A polar protein surface poses a hard chemical problem: each charge or hydroxyl that a binder buries gives up its water and needs a partner in return. The site here mixes arginines, glutamates and small hydroxyl side chains with a few hydrophobic ones, spread over helices and a connecting loop. It belongs to a bacterial LuxR-type helix-turn-helix domain-containing protein, and the binder is an antibody Fv, numbered sequentially along each chain. All structures and binding effects described here are computed, and however plausible, none has been measured.

The target sequence: MQRPKLADAYARLTRRERQVLAWVAEGKTNAEIGHILETSTRTIAKHLEHIFEKLGVESRTAAARVVFEMRPKRDGRSRNPRKGSTRKRRP

The starting Fv: VH: QVQLQQSGPGLVKPSQTLSLTCTVAGGSISSGYVLWSWIRQPAGKGLEWIGRIYGNGITNYNPSLKSRVTISVDTSKNQFSLRLSSVTAEDTAVYYCARRNFESGEEHAYKEVWGKGTTVTVSS VL: AIRMTQSPSSLSASVGDRVTITCQASQDIDDSLNWYQQKPGKAPKLLIYVASNLATGVPSRFSGSGFGTDFTFTISSLQPEDIATYYCQQTYDYEATFGQGTKLEIK

Predicted structure:
């Protein structure tokens, strides 16, 4: 079984699917996301099915991991351990 | 039970920044999820959504206003605020704040409370 | 931006009448549609959320339906206190957009 590359799969998400996935990465349940995005829990579940198919994942935890892997890192490349990480902070 | 008390100036001069504050009274600010919104209505006209802020700080703004709008929350004061810069007469309107709370763990169970409105006139 | 078109712009009906207001979105918005009531001089009040759910404390004569682009708001038996302007609002996109409103008057 082949999975699409992460960046390509992420790029195929619709704007709505990216909204849903972002809140999944914040640890929200389907009901909570439904309240936040002002739609039914059933509609959120439908969007998540499409997200899972497009990303090639089978769980919310795996989907959330995709979001973390797509985020810029605070100190993404610590090639010299003596220098340590940058002071860059995410909001 | 929860009420929103609006405060801010009713008269603002052109080119200045309009600042409005909405204070939560009679309830907890942190239960469940919170969605804060600002809406305005020129006299005799329809409702115009200005923007919103979520409890985690994410904001969304009306594209026609977004270069001039900032919405923020101060949880220590139970307040959320609107700043609209470089105002003109076209910004004259009644400004409403609204707060939506979602009950923890309940599907579609939520309350929406609106402030009474602040009439803002932009005039020399 | 998603455009919301309400019909009719104004409506006059008698007490006891069934009143129907429609709202059409310029694109599919799932069920992400609210209905608001605004009485003269007052803040708007949420009546219906997520197309068909009645907000707390709202009388059962109010109802909503729809999915996708076409939405309907109904008052099953008009009461004198229902004089107001009614707005639909989409919440599907990053922004929210109100319809232009429907002014309801009693004959």

At the outset, the heavy chain lies against target Trp23, Glu32, His35 and Ile36. The light chain covers target Arg15, Arg16 and the loop from Glu38 to Ser40, and both chains reach Glu38. Each mutant is compared with the best design so far, the incumbent.

The first mutant is light-chain Asp31Leu, in CDR-L1, where the aspartate hydrogen-bonds to target Thr39 and Ser40. It is strongly disfavored by the calculation, and no reliable pose emerges. Leucine is similar in size but cannot accept hydrogen bonds, so it probably leaves these polar groups without a partner.

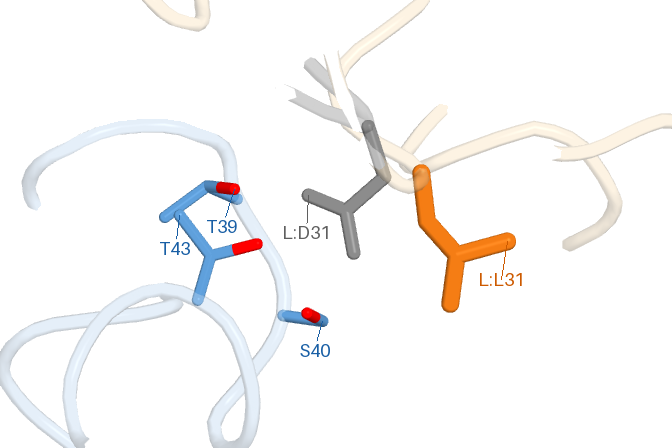
Light-chain Asp31Leu beside target Thr39, Ser40 and Thr43, with the old side chain in gray, the new one in orange and target residues in blue. Here and below, any dashes link polar atoms that lie close in one sampled model; the text follows the consensus of the predictions, so the two can differ.

Light-chain Thr91Val replaces a CDR-L3 threonine that rests against target Glu38. Predicted binding is essentially unchanged, so the starting design stays. Valine has nearly the same branched shape and makes the same contact, which suggests that the hydroxyl adds little in this pose.

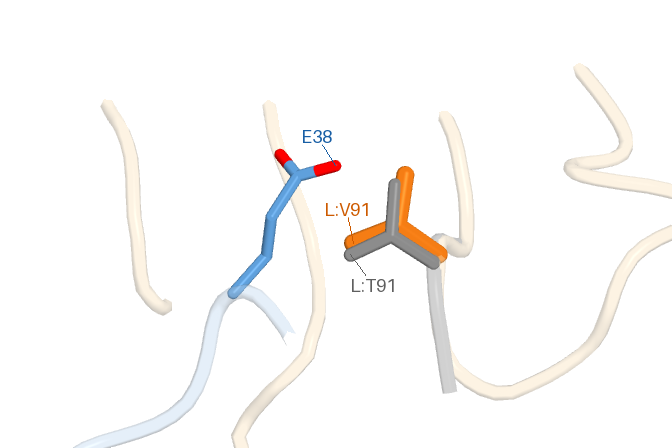
Light-chain Thr91Val at target Glu38, with the old binder overlaid on the new pose.

Next comes heavy-chain Ala109Val + light-chain Val50Tyr. The alanine, in CDR-H3, has no persistent target contact, while the CDR-L2 valine lies across target Glu38, Thr39 and Ser40. The modelled interface neither improves nor deteriorates, and neither swap is kept. Val109 remains out of contact, and Tyr50 covers the same stretch of loop. Elsewhere, light-chain Ser32 and Tyr92 lose hydrogen bonds to target Arg16, and light-chain Asp93 loses its salt bridge to target Arg15. The ring seems to be accommodated, though gains and losses may be cancelling.

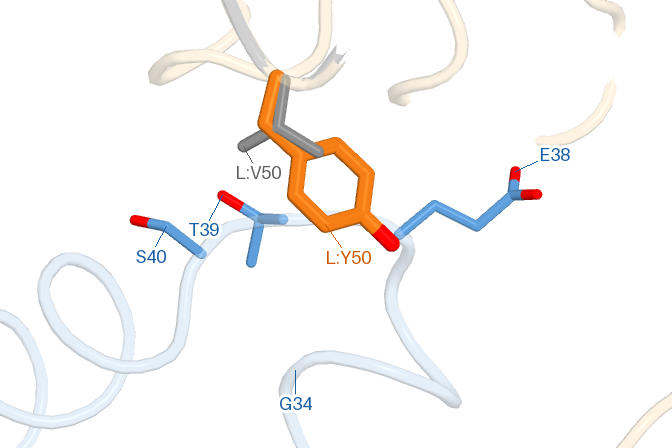
Light-chain Val50Tyr near target Gly34, Glu38, Thr39 and Ser40, with the old binder overlaid on the new pose.

Heavy-chain His108Gly + light-chain Tyr94Asp removes a CDR-H3 ring that contacts target His35 and a CDR-L3 ring that contacts target Arg15 and Gln19. This mutant is predicted to bind about as well as the incumbent and is set aside. Gly108 makes no lasting contact. Asp94 forms a salt bridge with Arg15, but neighboring Asp93 loses its own, so the arginine has only changed partners. Light-chain Ser32 also releases the backbone of target Glu38. A new salt bridge need not be a net gain.

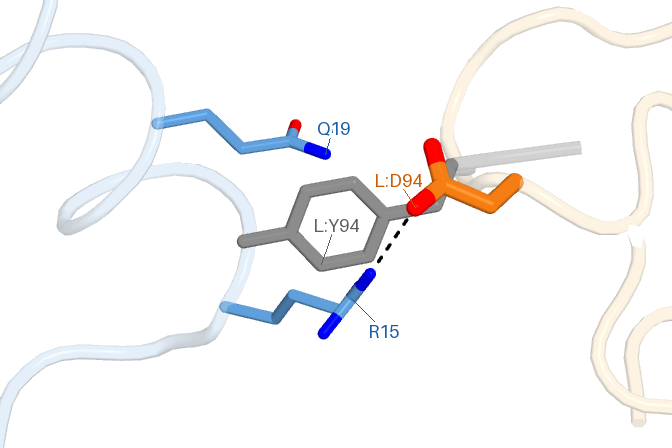
Light-chain Tyr94Asp with target Arg15 and Gln19.

In heavy-chain Leu35Lys + Tyr110Trp, the CDR-H1 leucine being replaced only grazes target Glu38, and the CDR-H3 tyrosine only grazes target His35. The pair is computed to be favorable and becomes the incumbent. Lys35 forms a salt bridge with Glu38 and a hydrogen bond to the backbone of target Ile36, while Trp110 settles against Glu38. The pose moves, separating heavy-chain Tyr54 from Ile36 and heavy-chain Ile58 from target Trp23. Giving the glutamate both a countercharge and a broad neighbor plausibly outweighs those losses, but this mutant cannot divide the credit between the swaps.

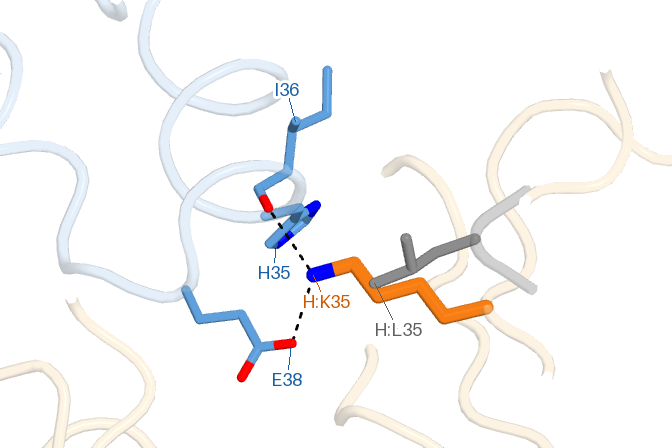
Heavy-chain Leu35Lys with target His35, Ile36 and Glu38.

On this new background, light-chain Asp31Ser changes an aspartate that now hydrogen-bonds to target Thr39, Ser40 and Thr43, and to the Ser40 backbone. The swap is expected to reduce affinity sharply, and the model finds no dependable pose. Since serine fares as poorly as leucine, polarity alone appears insufficient. A carboxylate can accept hydrogen bonds from several directions at once, which a short, neutral hydroxyl cannot match.

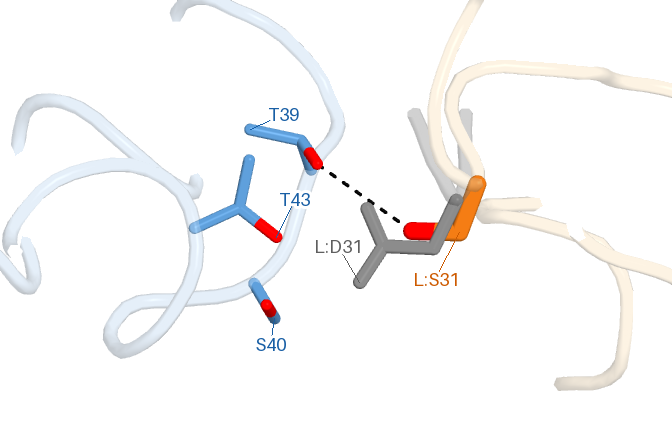
Light-chain Asp31Ser with target Thr39, Ser40 and Thr43.

Heavy-chain Trp110Asp + light-chain Val50Thr alters the tryptophan on target Glu38 and the valine on target Thr39 and Ser40. The modelled interface deteriorates badly, and the incumbent stands. In a shifted pose, Asp110 has no stable contact and Thr50 lies against Glu38 and Thr39. Exchanging a large ring for a negative charge near a glutamate is a likely cost, although the threonine may share the blame.

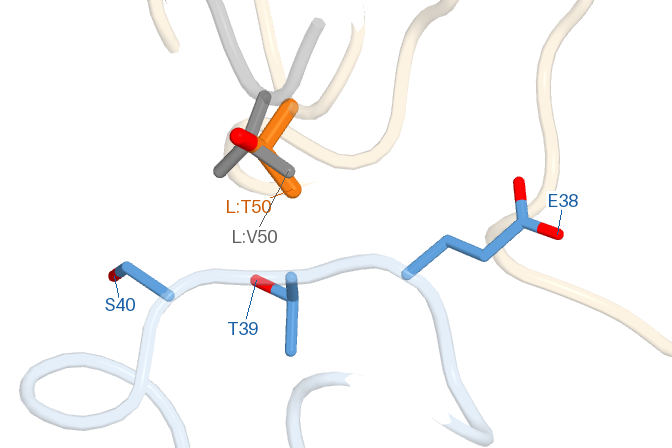
Light-chain Val50Thr with target Glu38, Thr39 and Ser40.

Light-chain Ala96Tyr enlarges a CDR-L3 residue that has no regular contact with the target. The calculation is indifferent, so alanine is retained. The tyrosine reaches target Glu38, both packing against it and hydrogen-bonding to it, while light-chain Asp93 loses its salt bridge to target Arg15. That loss may offset the gain, or the glutamate may already have enough partners.

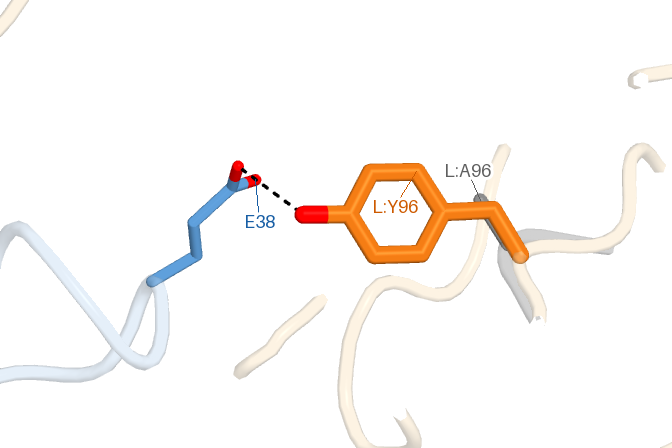
Light-chain Ala96Tyr with target Glu38.

Heavy-chain Phe102Leu + light-chain Asp31Ser changes a CDR-H3 ring resting on target His35, along with the aspartate bonded to target Thr39, Ser40 and Thr43. The mutant is predicted to bind far more weakly and is dropped. Leu102 touches target His35 and Ile36, but Ser31 only brushes Ser40. As the pose shifts, heavy-chain Tyr54 picks up target Trp23 and Ile36, and heavy-chain Asn56 also meets Trp23. Meanwhile heavy-chain Lys35 loses the Ile36 backbone, and light-chain Asp30 loses target Arg16 and Thr43. Asp31Ser was severely disfavored alone and could account for the whole result.

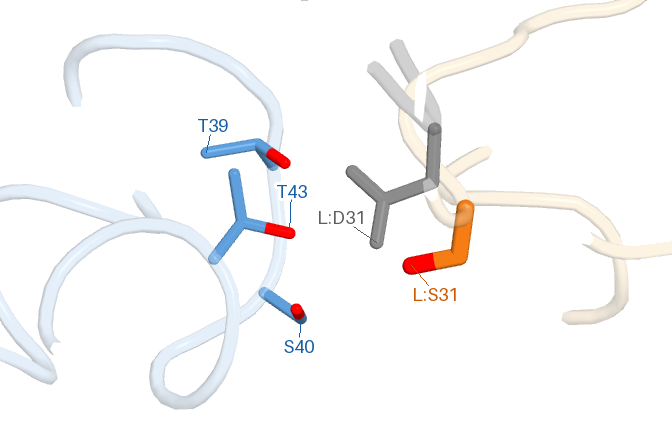
Light-chain Asp31Ser, from the mutant that also carries heavy-chain Phe102Leu, with target Thr39, Ser40 and Thr43.

Light-chain Val50Ser shrinks the side chain that covers target Thr39 and Ser40. The swap is computed to be unfavorable and is not kept. Serine still touches both residues, but the pose changes: heavy-chain Phe102 gains target Ala31, and heavy-chain Lys35 loses its hydrogen bond to the target Ile36 backbone. Tyrosine was tolerated here in one pair and threonine belonged to a disfavored one, so some nonpolar bulk may help seat the loop.

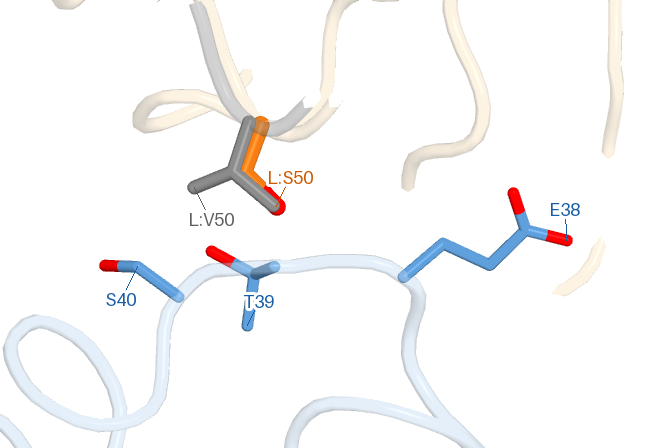
Light-chain Val50Ser near target Glu38, Thr39 and Ser40, with the old binder overlaid on the new pose.

Heavy-chain Phe102Thr + light-chain Asp31Ser again replaces the ring on target His35 and the carboxylate at target Thr39, Ser40 and Thr43. The calculation disfavors it heavily, leaving the incumbent in place. Thr102 contacts His35 and hydrogen-bonds to its backbone, while Ser31 scarcely reaches Ser40. The pose shifts, and heavy-chain Tyr54 and Asn56 make the same gains as with Leu102. However, light-chain Asp30 parts from target Arg16 and His47, and light-chain Val50 from Ser40. Neither replacement at 102 makes up for the missing aspartate, and their own merits remain unknown.

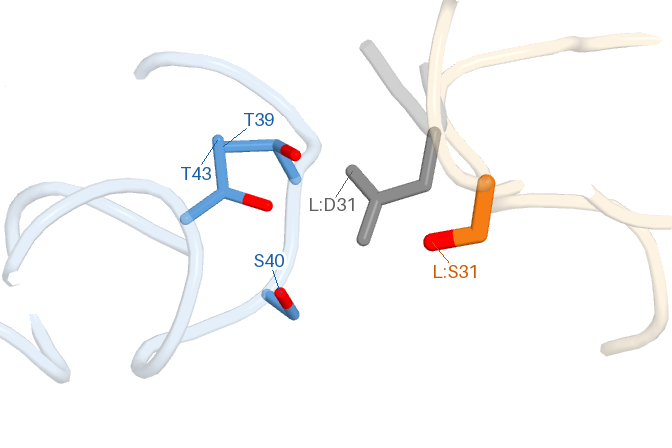
Light-chain Asp31Ser, from the mutant that also carries heavy-chain Phe102Thr, with target Thr39, Ser40 and Thr43.

Heavy-chain Arg100Lys keeps the charge of a CDR-H3 residue that forms a salt bridge with target Glu38. Expected affinity hardly moves, and arginine stays. The pose adjusts, and the lysine holds no consistent target contact. This salt bridge therefore looks dispensable, perhaps because heavy-chain Lys35 also pairs with the glutamate.

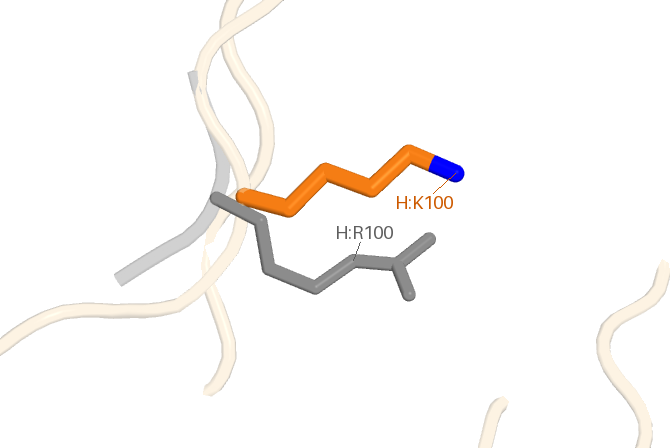
Heavy-chain Arg100Lys, with the old binder overlaid on the new pose and no target residue close enough to draw.

Light-chain Ser32Glu replaces a CDR-L1 serine that hydrogen-bonds to target Arg16 and the backbone of target Glu38. Binding is predicted to be much weaker, with no trustworthy pose, and the swap is discarded. Although an acid could in principle pair with Arg16, glutamate is probably too long for this spot. It would also add negative charge near Glu38 and beside light-chain Asp30 and Asp31.

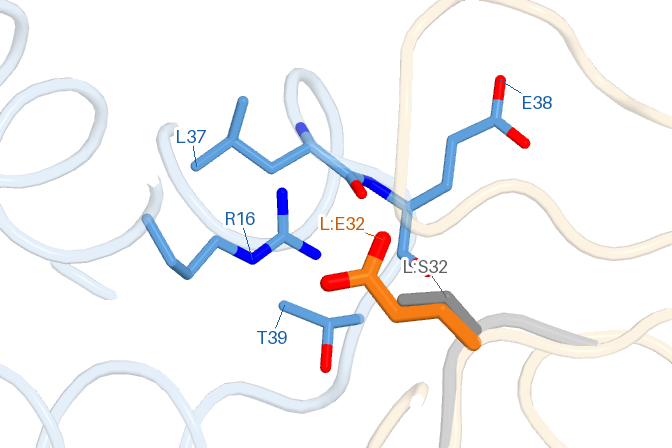
Light-chain Ser32Glu overlaid on the earlier design's pose, with target Arg16, Leu37, Glu38 and Thr39.

Heavy-chain Asn56Lys changes a CDR-H2 residue that has no sustained target contact in the incumbent. The modelled interface improves greatly, and this mutant takes over. Lys56 itself only skims target Arg90, a like charge in the basic tail. In the shifted pose, heavy-chain Lys35 gains packing against target His35, and heavy-chain Ile58 meets target Arg82. The lysine's own contacts do not explain the gain, which may come indirectly from the repositioning.

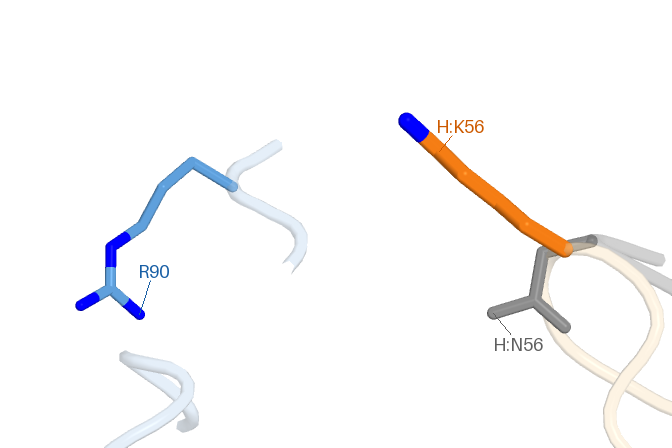
Heavy-chain Asn56Lys near target Arg90, with the old binder overlaid on the new pose.

Heavy-chain Lys35Leu restores the starting residue, removing a lysine that bridges to target Glu38, packs against target His35 and hydrogen-bonds to the backbone of His35 and Ile36. The reversal is expected to reduce affinity, so lysine is kept. Leucine once more makes only glancing contact with Glu38. The pose moves, heavy-chain Arg52 takes up the Ile36 backbone, and heavy-chain Ile58 leaves target Arg82. This single swap shows that Lys35 contributes in its own right here, probably because one ammonium group satisfies both the carboxylate and nearby backbone carbonyls.

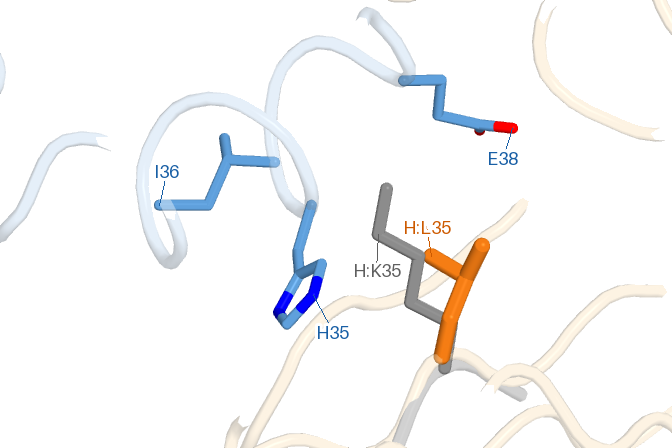
Heavy-chain Lys35Leu with target His35, Ile36 and Glu38.

The best design overall carries heavy-chain Leu35Lys + Asn56Lys + Tyr110Trp, with the light chain unchanged. It has a confidently modelled interface and is predicted to bind far more tightly than the start.

Its sequence: VH: QVQLQQSGPGLVKPSQTLSLTCTVAGGSISSGYVKWSWIRQPAGKGLEWIGRIYGKGITNYNPSLKSRVTISVDTSKNQFSLRLSSVTAEDTAVYYCARRNFESGEEHAWKEVWGKGTTVTVSS VL: AIRMTQSPSSLSASVGDRVTITCQASQDIDDSLNWYQQKPGKAPKLLIYVASNLATGVPSRFSGSGFGTDFTFTISSLQPEDIATYYCQQTYDYEATFGQGTKLEIK

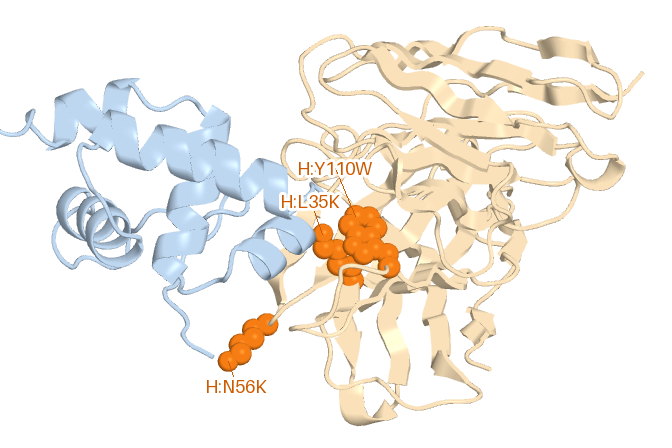
The final complex, with the target in pale blue, the binder in pale orange and the side chains that differ from the start as orange spheres.

Against this target, the predictions favor a binder built around the loop from Glu38 to Ser40. On the light chain, they favor aspartate at 31 for target Thr39, Ser40 and Thr43, a small hydrogen-bonding serine at 32, and some nonpolar bulk at 50. On the heavy chain, they favor lysine at 35 for target Glu38 and the adjacent backbone. Tryptophan at 110 accompanies it, though it was never tested alone, and lysine at 56 is strongly favored for reasons the contacts leave unclear.

Heavy-chain 100 and light-chain 91 tolerate conservative swaps, while a new partner for target Arg15 or yet another for Glu38 brings no computed gain. The predictions argue against losing the light-chain Asp31 carboxylate, shrinking light-chain 50 to serine, or putting glutamate at light-chain 32. Less certainly, they also argue against an acid at heavy-chain 110, close to the target's Glu38.